A methionine midway along a helical stretch marked the binding site on the target, the flagellar hook capping protein of Tumebacillus. The starting binder, an 82-residue miniprotein, laid both of its helices against this side chain. All structures here were models, and every effect on binding was predicted by evaluating them rather than measured.

Target sequence: MANTVLIDNSHRYESRTEAAPKRELDRDAFLKILVTQLANQDPTQPLQDREFIAQMAQFSSLEQMNKVAIINQQVAQMSAMTLGAQLLGNVVTYYNAKGETVTGEVTAVRTVGGIVAVQVGQELVDLNAIETVKAK

Starting binder: MIEEIRKYVKKVFDEVLEALEGQIKKTEKVIKKAEESGDEELYEMLKQGLENLKKHYESNVKTREELLKTLEEIEKFLEELS

Here is the predicted structure of the unmutated complex.
């Protein structure tokens, strides 16, 4: 019997009412408000305000781009899953724990501790351990 | 300075959106193979992952548009001050 473990439901990641997403949009709105307030101030010092406002815009943009990096990790995880799915029904060759070459058909895809593996017979084989793939 | 930030933001989001779109299409193609294989755990993971990717795509399209618009408005305001 294959020993398979289901991954937790990732759909639970849908957000409830939270301050963080509003805080990110509020920061951009804050920059708009700040710019408007500075338009009503002493025009003899516009250079200092310009640099400060530009630095705040840069900071806000970098913070938003950090969230993009997290999404890239999620895309990489799905890429490994889809690669594993493409191996279903194919014959793969991998090295076992003894360093011996083993050949067998992929019958399932699983994740163990966030690592994508394929089921070959009774073993779960890391995608990185696969040496060759041959269509059945 | 703001223009360079705007260009960088556009580049980063465009690359992420392309990656999301490409992965969505790849996932849609393999879902049928997973269903036909009888590996229901994989099928459910792919379905849930696909929905999450689509939500991320839609959210990032909106965020990109809002951020670029805000940066453009700030740039125009700063130009009027000079």
């Amino acid at each position: 019997m294959a020993n398979t473990v289901l991954i937790d439901n990732s759909h639970r990641y849908e957000s409830r009412t939270e301050a963080a997403p509003k805080r990110e949009l509020d920061r951009d709105a804050f920059l708009k408000i700040l710019v408007t307030q500075l338009a009503n101030q002493d025009p003899t010092q516009p250079l200092q305000d310009r640099e400060f406002i530009a630095q705040m815009a840069q900071f806000s943009s970098l913070e938003q781009m950090n969230k993009v990096a997290i999404i890239n990790q999620q895309v990489a995880q799905m890429s490994a899953m889809t690669l594993g799915a493409q191996l279903l029904g194919n014959v793969v060759t991998y090295y076992n724990a003894k360093g011996e070459t083993v050949t067998g058909e992929v019958t399932a895809v699983r994740t163990v501790g966030g690592i994508v593996a394929v089921q070959v017979g009774q073993e779960l084989v890391d995608l990185n351990a696969i040496e060759t793939v041959k269509a059945k | 300075m703001i223009e360079e930030i705007r260009k960088y933001v556009k580049k980063v989001f465009d690359e992420v959106l392309e990656a999301l779109e490409g992965q969505i299409k790849k996932t849609e193609k393999v879902i049928k193979k997973a269903e036909e294989s009888g590996d229901e755990e994989l099928y459910e993971m792919l379905k849930q992952g696909l929905e999450n990717l689509k939500k991320h795509y839609e959210s990032n399209v909106k965020t990109r548009e809002e951020l670029l618009k805000t940066l453009e408005e700030i740039e125009k305001f700063l130009e009027e001050l000079s």

The methionine was target Met78. Each round mutated the binder and compared the result with the reference, the best design up to that point.

## Round 1: position 55

K55R exchanged one positive side chain for another in the binder's second helix, where Lys55 had no lasting contact with the target. The mutation was predicted to be neutral, and the reference was unchanged. Arg55 found no steady partner either, probably leaving the interface indifferent to the swap.

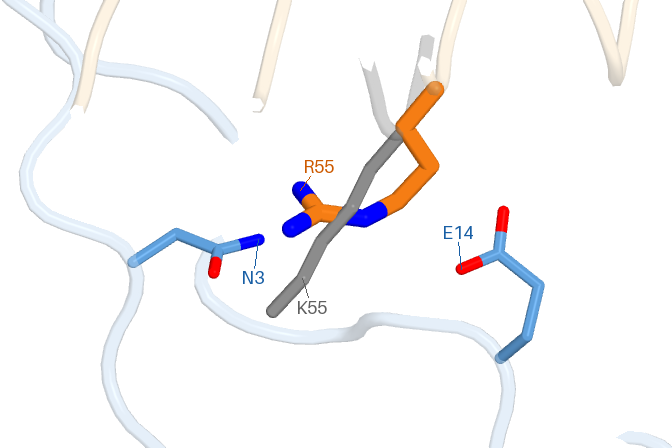
K55R near target Asn3 and Glu14, with the old side chain gray, the new one orange and target residues blue. These views use one predicted model apiece and draw its polar contacts as dashes; the description keeps to bonds found in a majority of the models.

## Round 2: position 52

N52Q lengthened an amide side chain that made no regular contact with the target. Computed binding went down, and the mutation was dropped. The variant could not be placed reliably on the target, a result that the contacts did not explain.

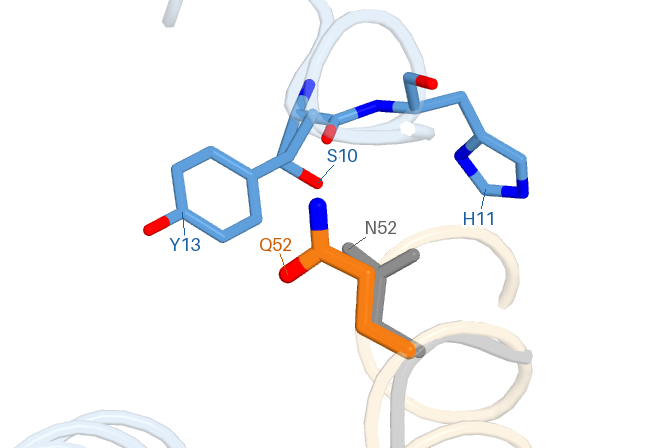
N52Q, overlaid on the earlier pose, with target Ser10, His11 and Tyr13.

## Round 3: position 23

Q23Y replaced a first-helix glutamine that lay against target Val75, Met78 and Ser79 and hydrogen-bonded to Thr82 and the Met78 backbone. The predicted effect was negative, so Gln23 stayed. No dependable binding arrangement emerged; a rigid aromatic ring presumably could not reproduce the amide's hydrogen bonding.

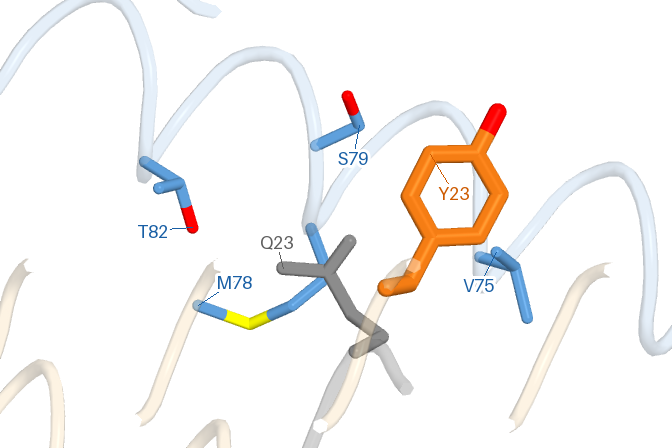
Q23Y with target Val75, Met78, Ser79 and Thr82.

## Round 4: position 19

A19R put a long, charged side chain one turn earlier, where Ala19 only grazed target Val75. The mutation was predicted to be beneficial, and the variant became the reference. Arg19 hydrogen-bonded to target Asn72, and binder Val16 gained contact with target Ile71. Arginine's reach probably let it engage a polar partner unavailable to alanine.

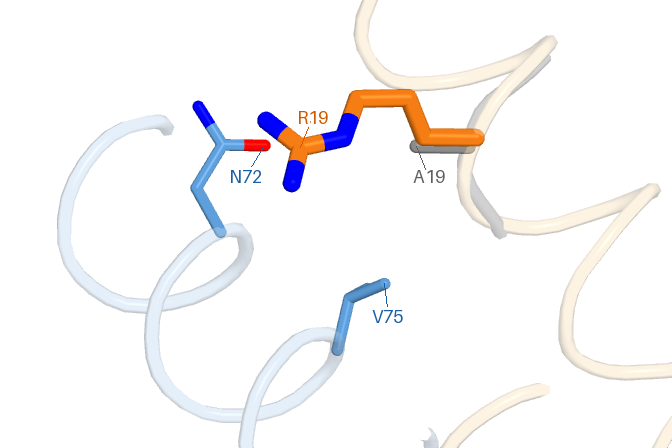
A19R with target Asn72 and Val75.

## Round 5: position 71

L71Q made a second-helix position polar; binder Leu71 had only brushed target Ala57 and Ser61. The change was expected to hurt and was not kept. Gln71 retained just a faint contact with Ser61. So small a difference explained little, although leucine may have supported the binder's own hydrophobic packing.

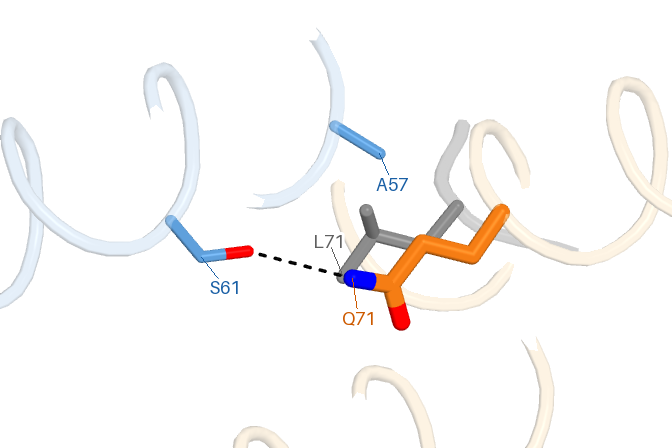
L71Q with target Ala57 and Ser61.

## Round 6: position 19

R19Y substituted an aromatic ring for the arginine bonded to target Asn72. Computed binding fell sharply, and Arg19 was retained. The variant's placement was uncertain. Since alanine had been tolerated here, the lost hydrogen bond seemed an incomplete explanation, and the stiff ring may also have fitted poorly.

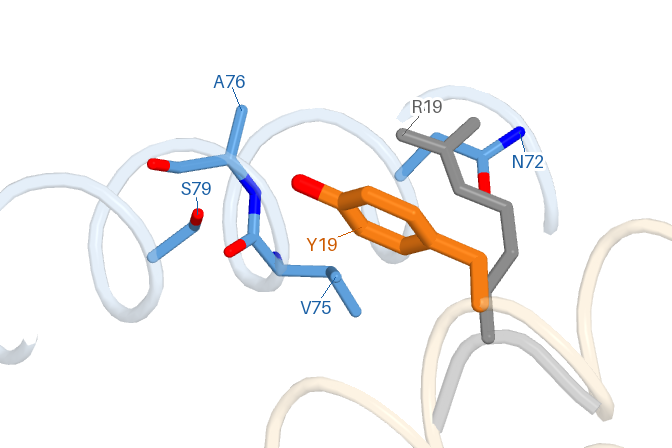
R19Y, overlaid on the earlier pose, with target Asn72, Val75, Ala76 and Ser79.

## Round 7: position 42

L42R introduced a charge near the start of the second helix, where Leu42 nestled among target Ala85, Leu88 and Val109. It was predicted to be strongly deleterious and was discarded. The model offered no trustworthy complex, plausibly because burying a charge in this nonpolar patch, close to target Arg110, was costly.

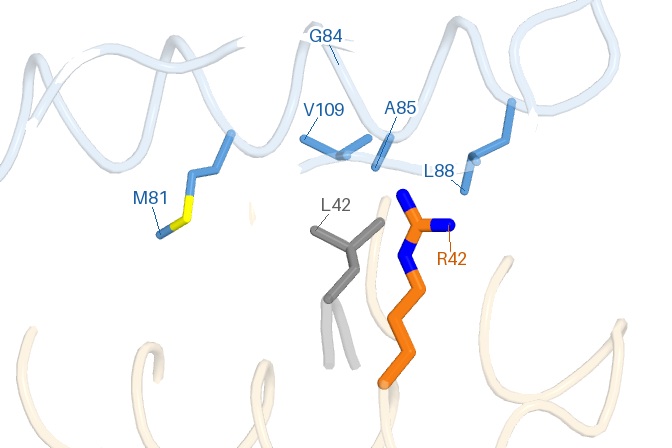
L42R, overlaid on the earlier pose, with target Met81, Ala85, Leu88 and Val109.

## Round 8: position 23

Q23L placed a similarly sized hydrocarbon where Gln23 touched target Val75, Met78 and Ser79 and bonded to Thr82 and the Met78 backbone. The predicted effect was strongly negative, and the reference stood. The binding arrangement was again unresolved. Together with the tyrosine result, this suggested that the position needed the amide's hydrogen bonds as well as a suitable size.

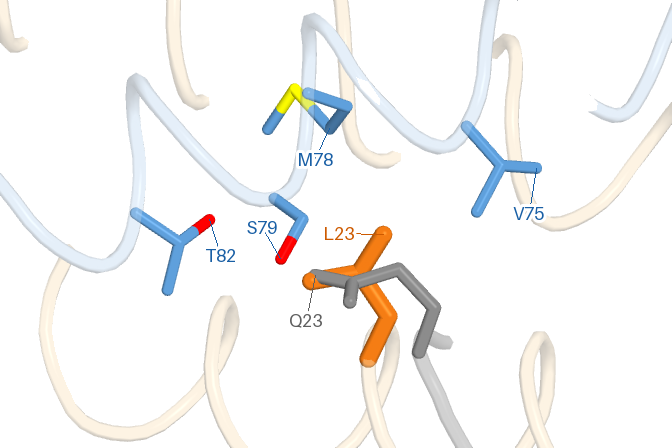
Q23L with target Val75, Met78, Ser79 and Thr82.

## Round 9: position 70

T70Y enlarged a second-helix residue that rested on target Leu31. The predicted effect was neutral, so Thr70 remained. Tyr70 spread across target Arg27, Phe30 and Leu31, but binder Ile74 lost its contact with target Val35. The gain and the loss may have cancelled.

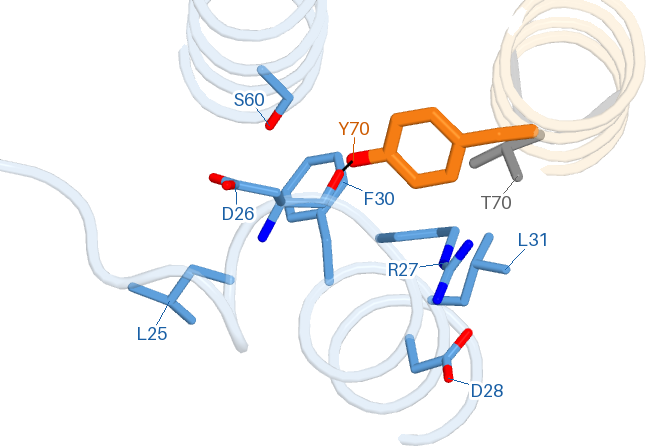
T70Y with target residues including Arg27, Phe30 and Leu31.

## Round 10: positions 66 and 74

E66D+I74L altered two second-helix residues: Glu66 lay near the like charge of target Asp28, and Ile74 touched target Val35. Computed binding went up, and both mutations entered the reference. Leu74 contacted target Ile53 as well as Val35, Asp66 had no steady partner in this model, and binder Arg19 packed against target Asn72. Better hydrophobic fit or weaker repulsion could have contributed, but neither mutation was tested alone.

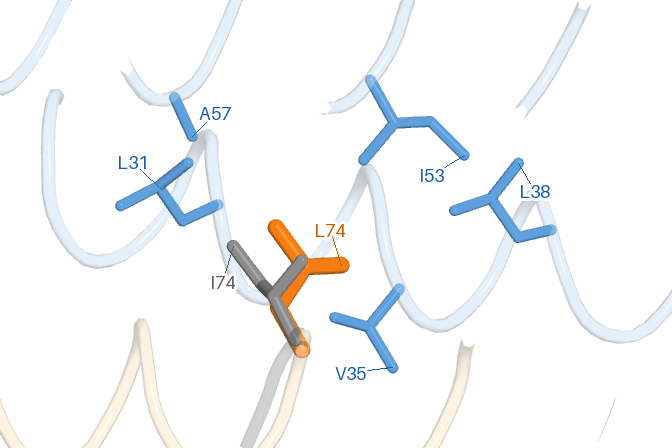
I74L with target Leu31, Val35, Leu38, Ile53 and Ala57.

## Round 11: positions 42 and 67

L42H+L67M replaced two leucines, Leu42 against target Ala85, Leu88 and Val109, and Leu67 against target Ser61 and Gln64. The pair was expected to hurt badly and was set aside. No reliable complex was obtained. A polar ring in the nonpolar patch was a plausible cause, though Met67 could have shared responsibility.

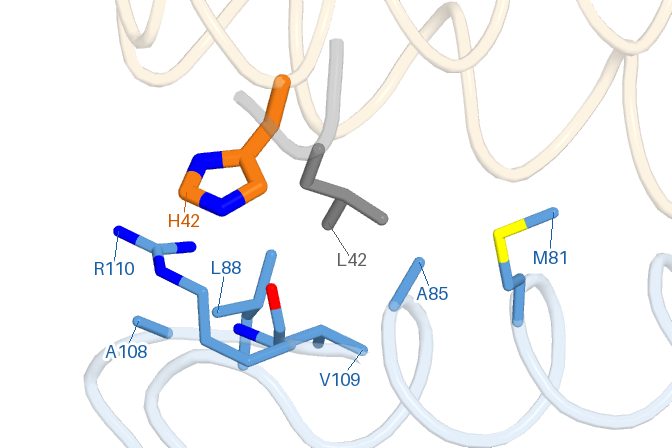
L42H, overlaid on the earlier pose, with target residues including Ala85, Leu88 and Val109.

## Round 12: positions 42 and 66

L42K+D66T brought lysine to the Leu42 site among target Ala85, Leu88 and Val109, and threonine to the site of Asp66, which lacked a steady contact. Computed binding dropped steeply, and neither was kept. The variant had no well-defined position on the target. Lysine's charge was the likelier cause, by analogy with L42R, but the two effects were not separated.

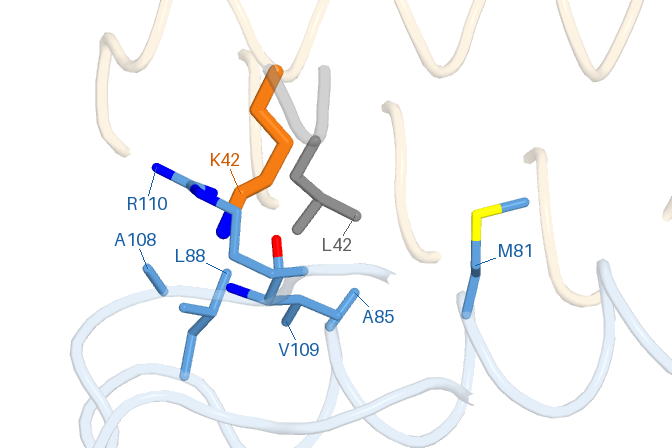
L42K, overlaid on the earlier pose, with target residues including Ala85, Leu88 and Val109.

## Round 13: position 23

Q23Y was tried on the updated reference, where Gln23 still packed along target Val75, Met78 and Ser79 and kept its bonds to Thr82 and the Met78 backbone. This time the mutation was predicted to be severely deleterious, and it was again rejected. The complex remained uncertain, suggesting that the changes elsewhere could not compensate for losing the amide.

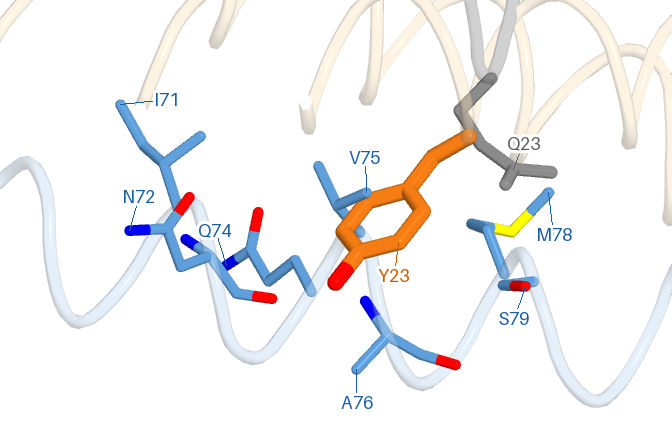
Q23Y, overlaid on the earlier pose, with target residues including Val75, Met78 and Ser79.

## Round 14: position 16

V16L added a carbon to a first-helix residue lying on target Val68 and Ile71. The mutation was expected to help and was carried forward. Leu16 touched the same partners, so no new contact accounted for the gain. Leucine may have filled the space more fully, and it generally suits a helix better than valine.

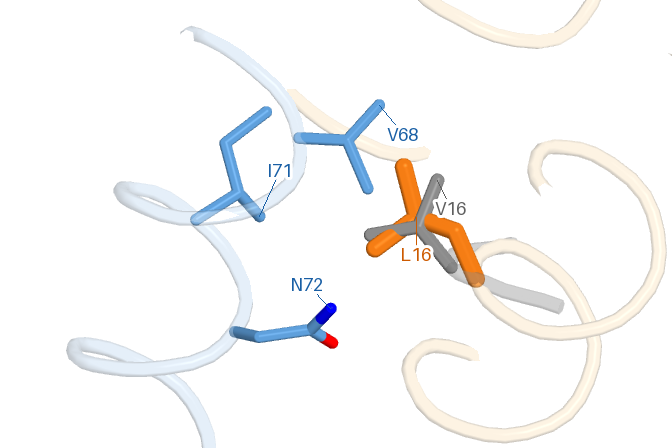
V16L with target Val68, Ile71 and Asn72.

## Round 15: positions 30 and 56

V30G+H56S shrank a residue in each helix. Val30 had covered target Thr82, Ala85 and Gln86, while His56 leaned on target Ile71 and hydrogen-bonded to Gln74. The predicted effect was negative, and the reference held.

Gly30 merely skimmed Ala85, and Ser56 kept the hydrogen bond but lost Ile71. Binder Lys33 gained contact with Ala85, whereas binder Phe13 lost target Gln64 and Val68, and binder Thr27 lost Thr82. The interface probably loosened, though neither mutation could be singled out.

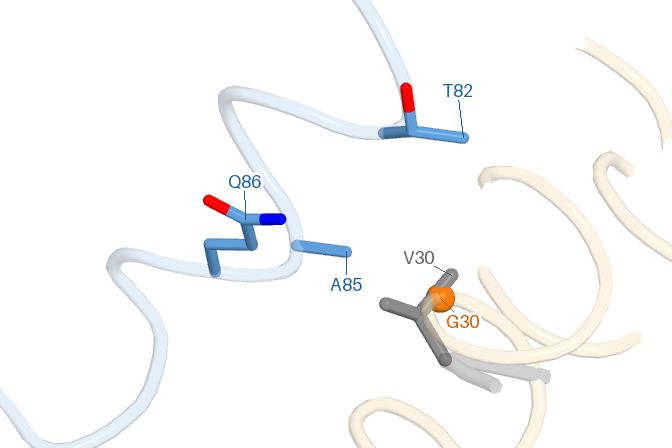
V30G with target Thr82, Ala85 and Gln86.

## Round 16: position 53

L53Y enlarged the second-helix leucine that rested on target Met78. Computed binding went far down, and Leu53 was kept. The variant could not be positioned with confidence. With binder Gln23 and Thr27 also surrounding the methionine, there was probably little room for tyrosine.

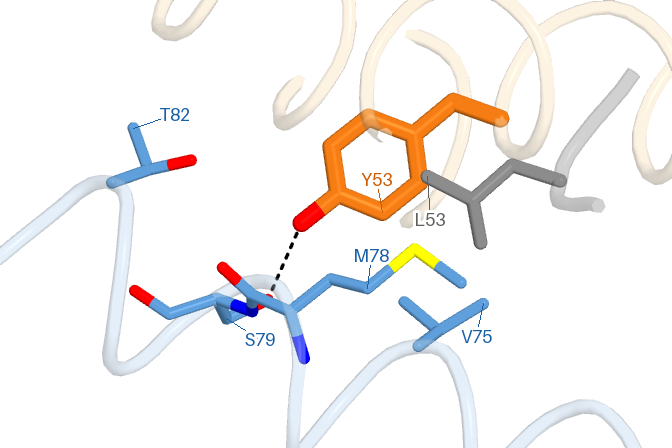
L53Y, overlaid on the earlier pose, with target Val75, Met78, Ser79 and Thr82.

## What the predictions favored

The best design was the reference from round 14, carrying V16L+A19R+E66D+I74L. Its interface was modelled with confidence, and its predicted binding was far better than that of the start.

Final binder: MIEEIRKYVKKVFDELLERLEGQIKKTEKVIKKAEESGDEELYEMLKQGLENLKKHYESNVKTREDLLKTLEELEKFLEELS

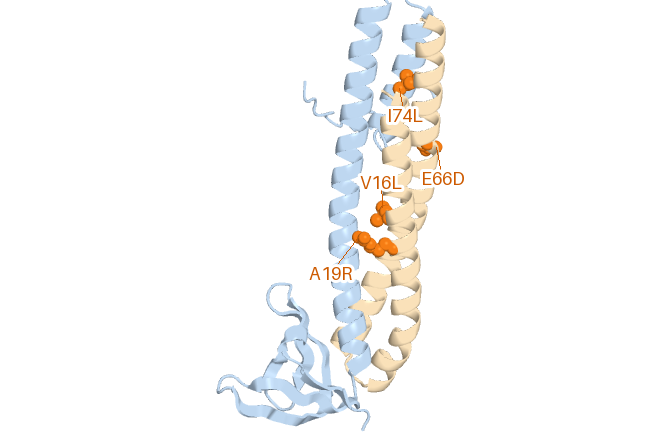
The final complex, with the target pale blue, the binder pale orange and the mutated side chains as orange spheres.

Around target Met78, the predictions favored glutamine at binder position 23, bonded to the backbone and Thr82, and leucine at 53. They also favored leucine at 42 for the target's Ala85, Leu88 and Val109 patch, leucine at 16 over Val68 and Ile71, and arginine at 19 to reach Asn72. Leu74, against target Val35 and Ile53, was supported only together with Asp66, which lay near target Asp28 in the final model, so that repulsion may have persisted.

The changes to avoid were tyrosine at binder positions 19, 23 or 53, leucine at 23, charged or polar replacements at 42, glutamine at 52 or 71, and trimming 30 and 56 together. Extra contact at 70 brought no predicted gain. Overall, the models favored snug aliphatic side chains on the target's nonpolar surfaces and flexible hydrogen-bonding ones beside its polar groups.